Biochemist: The target is a STAS domain-containing protein from Planctomycetaceae, and the binder is a nanobody.

Target sequence: MTDLSKHFHLYKRGKLTLIGFDARHLDDPTIAADCLDRLLELVDSHQCEVLVVDLMDVKVVSSWILGVLAAVKRHGIDVELYHPTAELRDVLATTHLDNLLHIRHDKQTDETS

Starting nanobody: QVQLVESGGGLVQAGGSLRLSCAASGYKFRHADMGWFRQAPGKEREGVAAMRWNGRNALYADSVKGRFTISRDKGKNTVYLQMDSLKPEDTATYYCAALRYLPDGGEELHWGQGTQVTVSS

Modelled complex:
Amino acid sequence: MTDLSKHFHLYKRGKLTLIGFDARHLDDPTIAADCLDRLLELVDSHQCEVLVVDLMDVKVVSSWILGVLAAVKRHGIDVELYHPTAELRDVLATTHLDNLLHIRHDKQTDETS
Amino acid sequence: QVQLVESGGGLVQAGGSLRLSCAASGYKFRHADMGWFRQAPGKEREGVAAMRWNGRNALYADSVKGRFTISRDKGKNTVYLQMDSLKPEDTATYYCAALRYLPDGGEELHWGQGTQVTVSS
Repeated sequence: MTDLSKHFHLYKRGKLTLIGFDARHLDDPTIAADCLDRLLELVDSHQCEVLVVDLMDVKVVSSWILGVLAAVKRHGIDVELYHPTAELRDVLATTHLDNLLHIRHDKQTDETS
Repeated sequence: QVQLVESGGGLVQAGGSLRLSCAASGYKFRHADMGWFRQAPGKEREGVAAMRWNGRNALYADSVKGRFTISRDKGKNTVYLQMDSLKPEDTATYYCAALRYLPDGGEELHWGQGTQVTVSS
């Protein structure tokens, strides 16, 4: 099954969990379902309340990845997208996924508090 | 194959208590929201209590708040409904349900076969 390190990298763990994303295609429903299960295990194991996905160098995100993130939100974990491209912001608005997946505008971290 | 099996129903006097259990077999509930529904004869099935997959949040119908408590043991794939201060209007078949959200935007919903609760006055 899918090794999560092939798709994203864990940068920060805890109530706010930050991951980076390698936007390879997840066009197989079985792989997408397994990826969701592993993300839920990750957020539960870190007692995550907010999952932040860093998209700085990501130009294309497949509908399956967006679907996985939306499913994480439906499971009650807030999901924020950091530095989505203008193209991705347009996709989120057109699909109305911006109501589920919120854009994080602020680069500053909570580490200074 | 997913099966949810309810147990713990029975006949009890008004003011009494029962504890319902719902055990999963064939499918791990590690990532499912779980809940209890009930249906009295001639009535619509109604939600009673629900709990998130990670155990952090519980919701209750107004008619059972303060009397019923949902809990779960995800290590054993079991959810419970503690029912205290039972009233005759709680008489119903009680169903366990498990719900997962899927990446395609759909849902995976499973129902148990139900267990009868009868509260005599």

Where is the site?

Structural biologist: It is mostly helical, with the target's acidic D37, E41 and D44, hydrophobic L36, L40 and V68, and a helix end bearing R74 and H75. All structures and binding effects here are predicted, not measured. Numbering runs sequentially along each chain, without an antibody scheme.

Biochemist: Binder D33 in CDR1 and E107 in CDR3 have no consistent target contacts. Would D33V/E107S mature affinity?

Structural biologist: No, predicted affinity erodes sharply, and no reliable pose emerges. The starting contacts don't explain this. The start remains the parent sequence, which only an improved variant replaces.

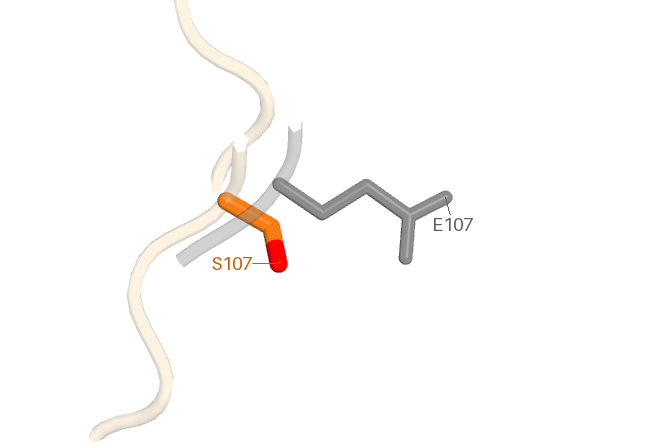
E107S, with no target residue near enough to draw; close-ups show old side chains gray, new ones orange and target residues blue. In every panel, a dashed line is a polar contact in that particular model; the text counts only contacts that most of the models share.

Biochemist: Binder G105 in CDR3 only grazes target R74. True or false: G105Y weakens binding.

Structural biologist: False, predicted binding strengthens. Tyrosine lies against target G67, A70 and L97 and hydrogen-bonds to the G67 backbone, while the backbones of binder 105 and 106 bond to R74. Covering more surface probably helps in this background. G105Y is carried forward.

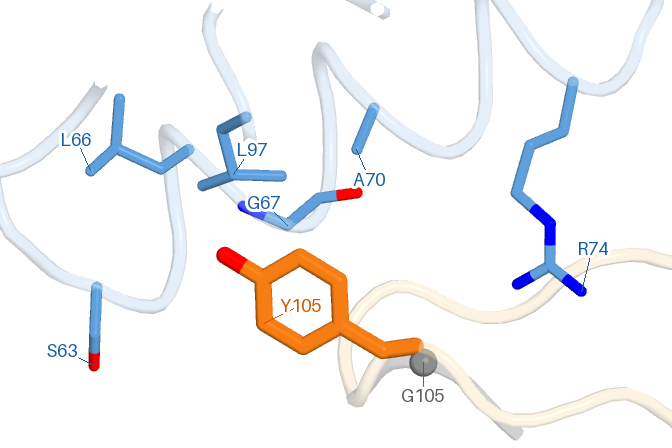
G105Y beside target G67, A70, R74 and L97.

Biochemist: Binder Y101 rests on target R74 and H75, and binder P103 on A32, L36, W64 and V68. Does Y101W/P103T raise, lower or preserve binding?

Structural biologist: It greatly lowers predicted binding, leaving no dependable pose. Changing both packing residues may unsettle this version of CDR3, but neither can be blamed individually.

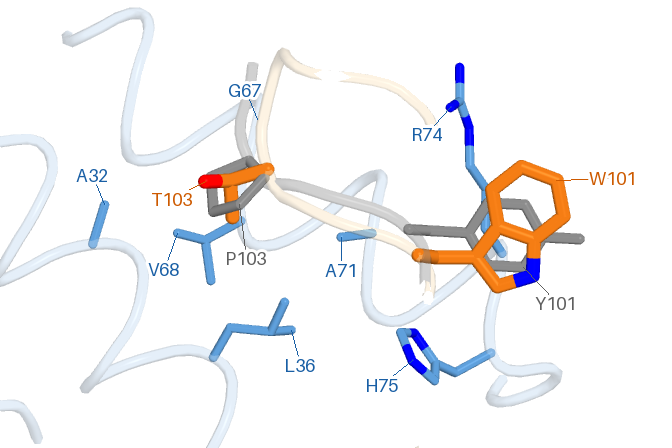
Y101W/P103T with target A32, L36, V68, R74 and H75.

Biochemist: Binder H31 touches target D37, L40 and E41, hydrogen-bonding to D37 and, through its backbone, H75. Binder Y105 covers G67, A70 and L97. Does H31N/Y105R loosen the hold?

Structural biologist: Yes, the modelled hold is reduced. N31 keeps L40 and bonds to the D37 backbone, R105 keeps only its backbone bond to R74, and binder G106 loses its own. Reduced packing probably outweighs gains elsewhere, including a salt bridge from binder framework K74 to target D44.

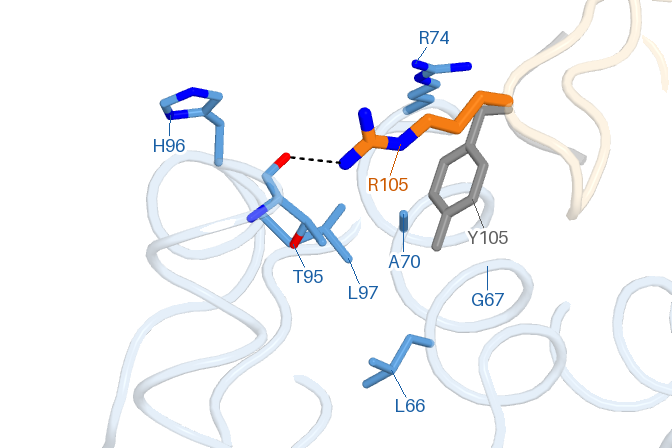
Y105R near target G67, A70, R74 and L97.

Biochemist: Binder Y27 brushes target D37 and E41, and binder L102 brushes G67 and A71. How would Y27R/L102K change the interaction?

Structural biologist: It is predicted to change little. R27 finds no stable partner despite the nearby acids, and K102 stays as peripheral as the leucine. The parent sequence stands.

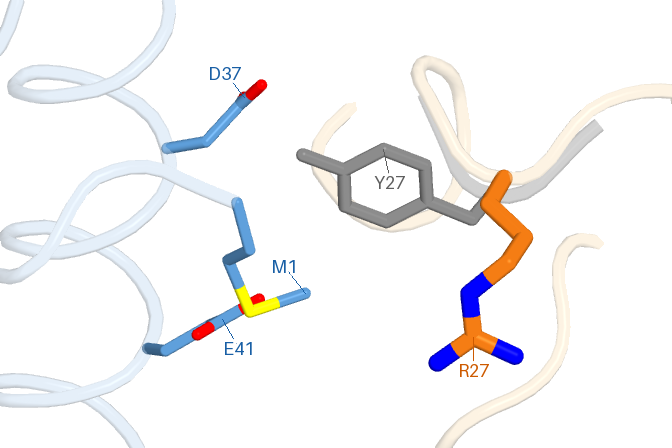
Y27R near target D37 and E41.

Biochemist: What's the verdict on Y101L/P103T, replacing the ring against target R74 and H75 and the proline against the L36 patch?

Structural biologist: Unfavorable: much weaker predicted binding, without a credible pose. Leucine may substitute poorly for a broad aromatic face, although P103T confounds that reading.

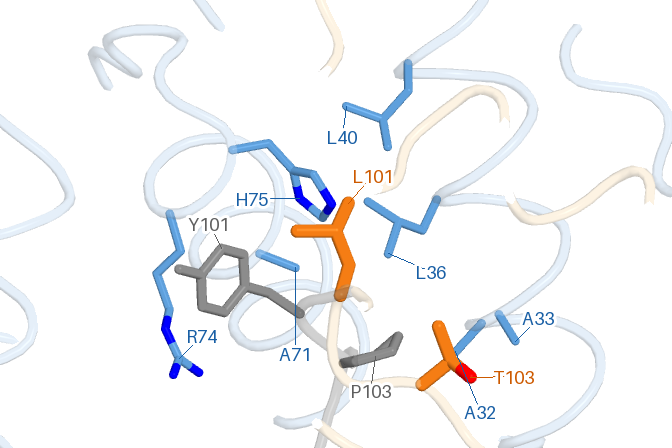
Y101L/P103T overlaid on the parent pose, with target A32, L36, R74 and H75.

Biochemist: Binder R100, salt-bridged to target D37 at the start, now only skims D37 and H75. Would R100F mature affinity?

Structural biologist: No, computed affinity falls steeply, and the binder has no convincing placement. Such light contacts don't explain it; perhaps a rigid ring here disturbs CDR3.

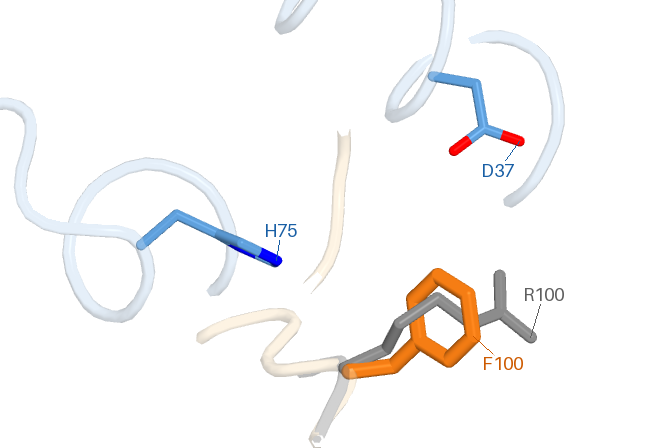
R100F overlaid on the parent pose, with target D37 and H75.

Biochemist: Binder R56 in CDR2 lies against target Q47 and hydrogen-bonds to it, while R100 skims D37 and H75. True or false: R56N/R100Y weakens binding.

Structural biologist: True, predicted binding is far weaker, with no trustworthy pose. Asparagine may be too short to reach Q47, but an aromatic at 100 could suffice, as R100F suggests.

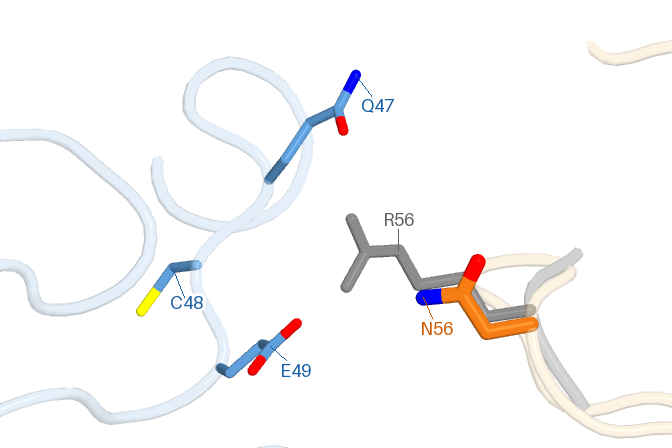
R56N overlaid on the parent pose, with target Q47, C48 and E49.

Biochemist: Consider H31S/Y101V, which shrinks the binder's side chains facing target D37, L40 and E41, and R74 and H75, respectively. Does binding rise, fall or hold?

Structural biologist: It falls heavily in the prediction, and no clear pose remains. Both smaller residues plausibly leave surface uncovered, though their effects aren't separated.

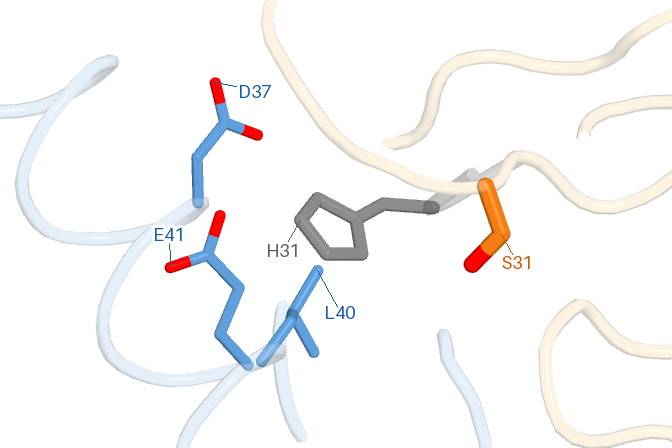
H31S overlaid on the parent pose, with target D37, L40 and E41.

Biochemist: Binder D104 leans on target W64, and R100 lightly meets D37 and H75. Does R100V/D104G reduce the hold?

Structural biologist: Yes, the predicted hold is reduced. V100 has no lasting contact and G104 just grazes target G67. Binder E107 loses a salt bridge to R74 and Y105 its bond to G67, despite new polar contacts from CDR1 and CDR2. A more flexible CDR3 may be responsible.

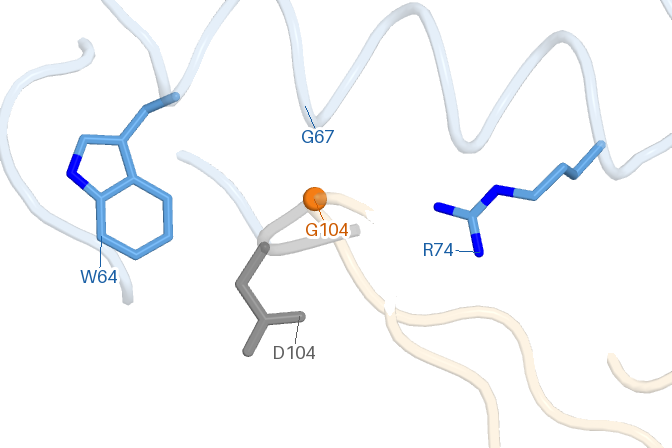
D104G beside target W64, G67 and R74.

Biochemist: Binder L102 brushes target G67 and A71, and P103 sits on A32, L36, W64 and V68. How would L102K/P103T change the interaction?

Structural biologist: It is predicted to strengthen it. K102 still only brushes the target, T103 keeps A32, L36 and V68, and binder Y27 gains a hydrogen bond to target D34. Lysine may suit an exposed position while threonine frees the backbone, but neither is isolated. Both join the parent sequence.

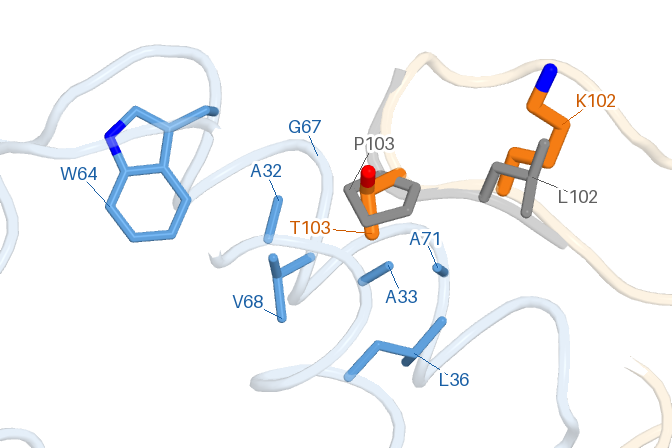
L102K/P103T with target A32, L36, G67, V68 and A71.

Biochemist: Binder Y105 covers target G67, A70 and L97, and the G106 backbone bonds to R74. Would Y105F/G106N mature affinity?

Structural biologist: No, predicted affinity stays flat. F105 loses the G67 hydrogen bond but keeps the packing and adds target L66; N106 hardly reaches R74. Those two bonds appear dispensable here. Neither substitution is kept.

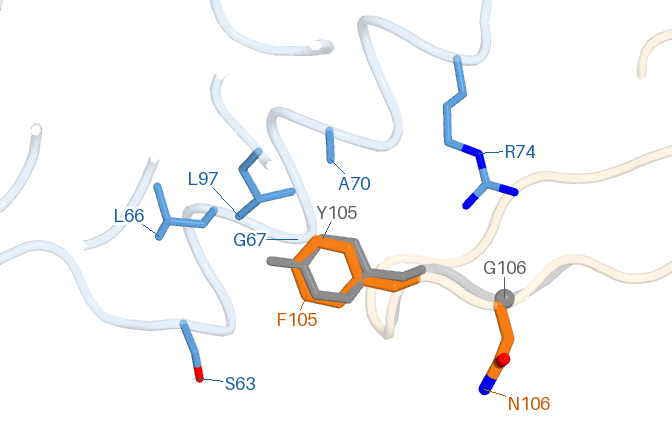
Y105F/G106N with target L66, G67, A70, R74 and L97.

Biochemist: True or false: Y105G, taking the ring off target G67, A70 and L97 altogether, weakens binding.

Structural biologist: False, predicted binding barely shifts. Glycine retains only the backbone bond to R74, and binder Y27 loses its bond to D34. The contacts don't explain this tolerance; perhaps the ring matters less alongside K102 and T103. Y105 stays.

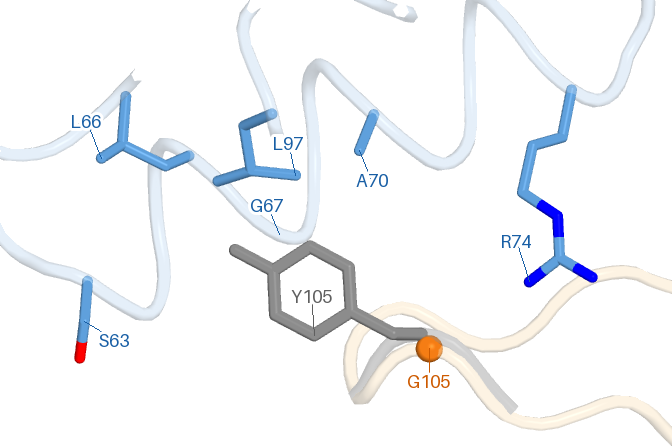
Y105G beside target G67, A70, R74 and L97.

Biochemist: Consider Y101H alone, at the ring lying on target R74 and H75. Does it raise, lower or preserve binding?

Structural biologist: It lowers predicted binding drastically, with no reliable pose. This single substitution suggests that a smaller, more polar ring covers that helix end inadequately.

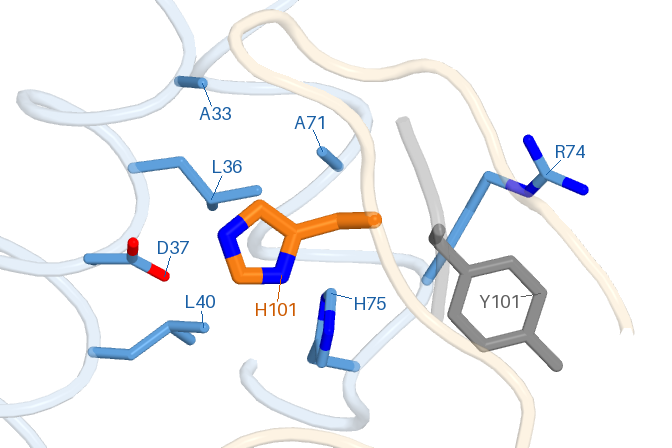
Y101H overlaid on the parent pose, with target A71, R74 and H75.

Biochemist: Binder N54 in CDR2 grazes target D44, and R100 again bridges to D37 in this parent sequence. Does N54L/R100I loosen the hold?

Structural biologist: Yes, severely in the prediction, and the placement becomes uncertain. Leucine beside an acid may be unfavorable, or may distort CDR2; the pair doesn't reveal which substitution matters.

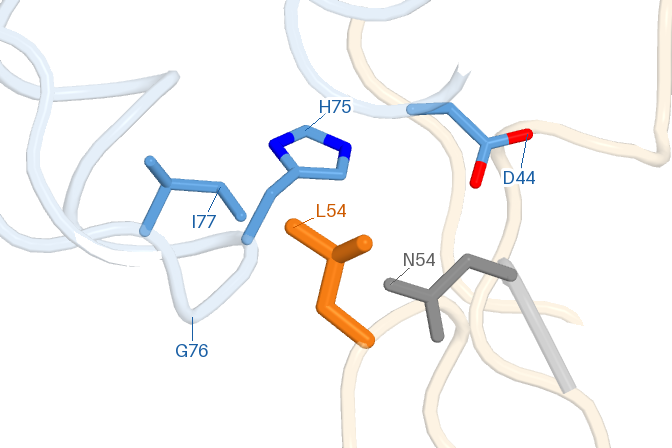
N54L overlaid on the parent pose, with target D44, H75, G76 and I77.

Biochemist: Binder G106 and E107 hold target R74 by a backbone bond and a salt bridge. How would G106D/E107D change the interaction?

Structural biologist: It is expected to weaken it greatly, leaving no convincing pose. Extra negative charge evidently isn't enough. The shorter D107 may miss R74, or the clustered aspartates may repel each other.

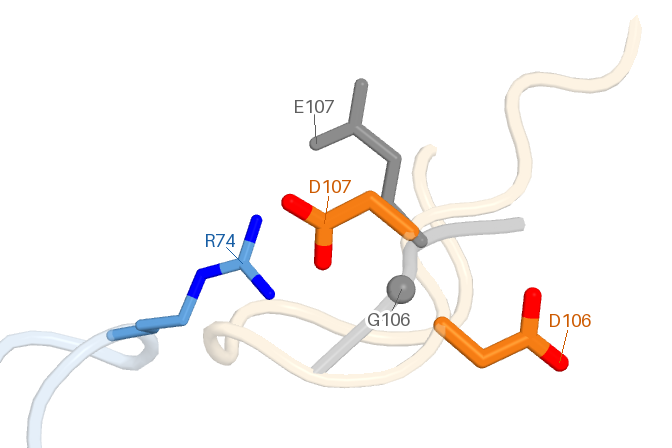
G106D/E107D overlaid on the parent pose, with target R74.

Biochemist: Binder R100 pairs with target D37, and Y101 rests on R74 and H75. What's the verdict on R100I/Y101W?

Structural biologist: Favorable: stronger predicted binding. W101 keeps that packing and adds a hydrogen bond to the R74 backbone, while I100 has no persistent contact. The indole may suit the helix end, yet each substitution also appears in a much weaker variant, so context seems decisive. Both are carried forward.

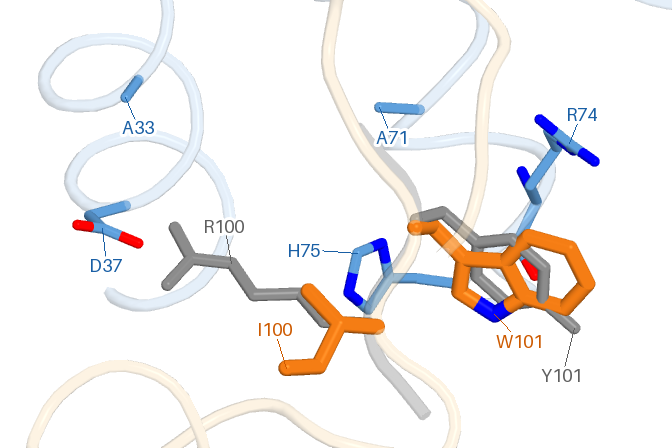
R100I/Y101W with target D37, A71, R74 and H75.

Biochemist: Binder H31 touches target D37 and L40 and hydrogen-bonds to D37. Would H31M mature affinity?

Structural biologist: No, it erodes predicted affinity. Methionine contacts L40 and E41 and keeps the backbone bond to H75, but loses D37, probably because its side chain cannot donate a hydrogen bond.

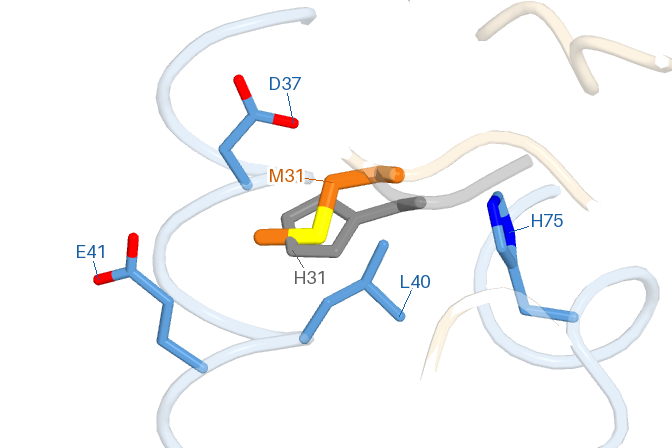
H31M with target D37, L40, E41 and H75.

Biochemist: Binder T103 nestles against target A32, L36 and V68. True or false: T103H weakens binding.

Structural biologist: True, predicted binding is far weaker, with no dependable pose. Histidine is probably too bulky for a spot that accepts proline or threonine.

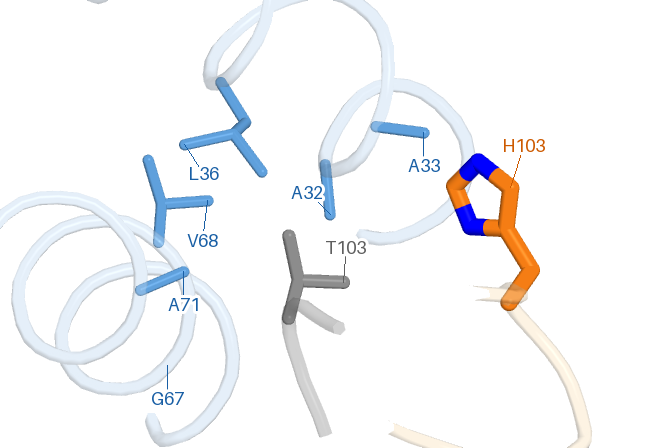
T103H overlaid on the parent pose, with target A32, L36 and V68.

Biochemist: Which design is best overall?

Structural biologist: The one carrying R100I/Y101W/L102K/P103T/G105Y. It is predicted to bind far better than the start, with a confidently modelled interface.

Final nanobody: QVQLVESGGGLVQAGGSLRLSCAASGYKFRHADMGWFRQAPGKEREGVAAMRWNGRNALYADSVKGRFTISRDKGKNTVYLQMDSLKPEDTATYYCAALIWKTDYGEELHWGQGTQVTVSS

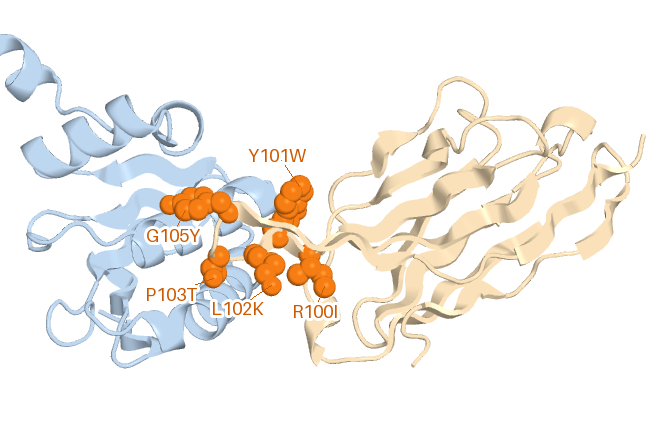
The final complex, target pale blue and binder pale orange, with side chains that differ from the start as orange spheres.

Biochemist: What does this target want from a binder?

Structural biologist: The predictions favor a large aromatic at binder 101 against target R74 and H75, a compact residue at 103 against A32, L36 and V68, and histidine at 31, which combines packing on L40 with a hydrogen bond to D37. A ring at 105 helps in one background but is dispensable in another.

Binder W53, never varied, spans target L40, V43, D44, H75 and I77. Around it, binder R56 and K74 pair with target D44, while binder R52, E107 and the CDR3 backbone engage target R74.

The predictions disfavor aromatics at binder 100, smaller residues at 101, bulk at 103 and paired aspartates at 106 and 107. They also favor judging CDR3 substitutions in combination, since the same residue can fare very differently beside different neighbors.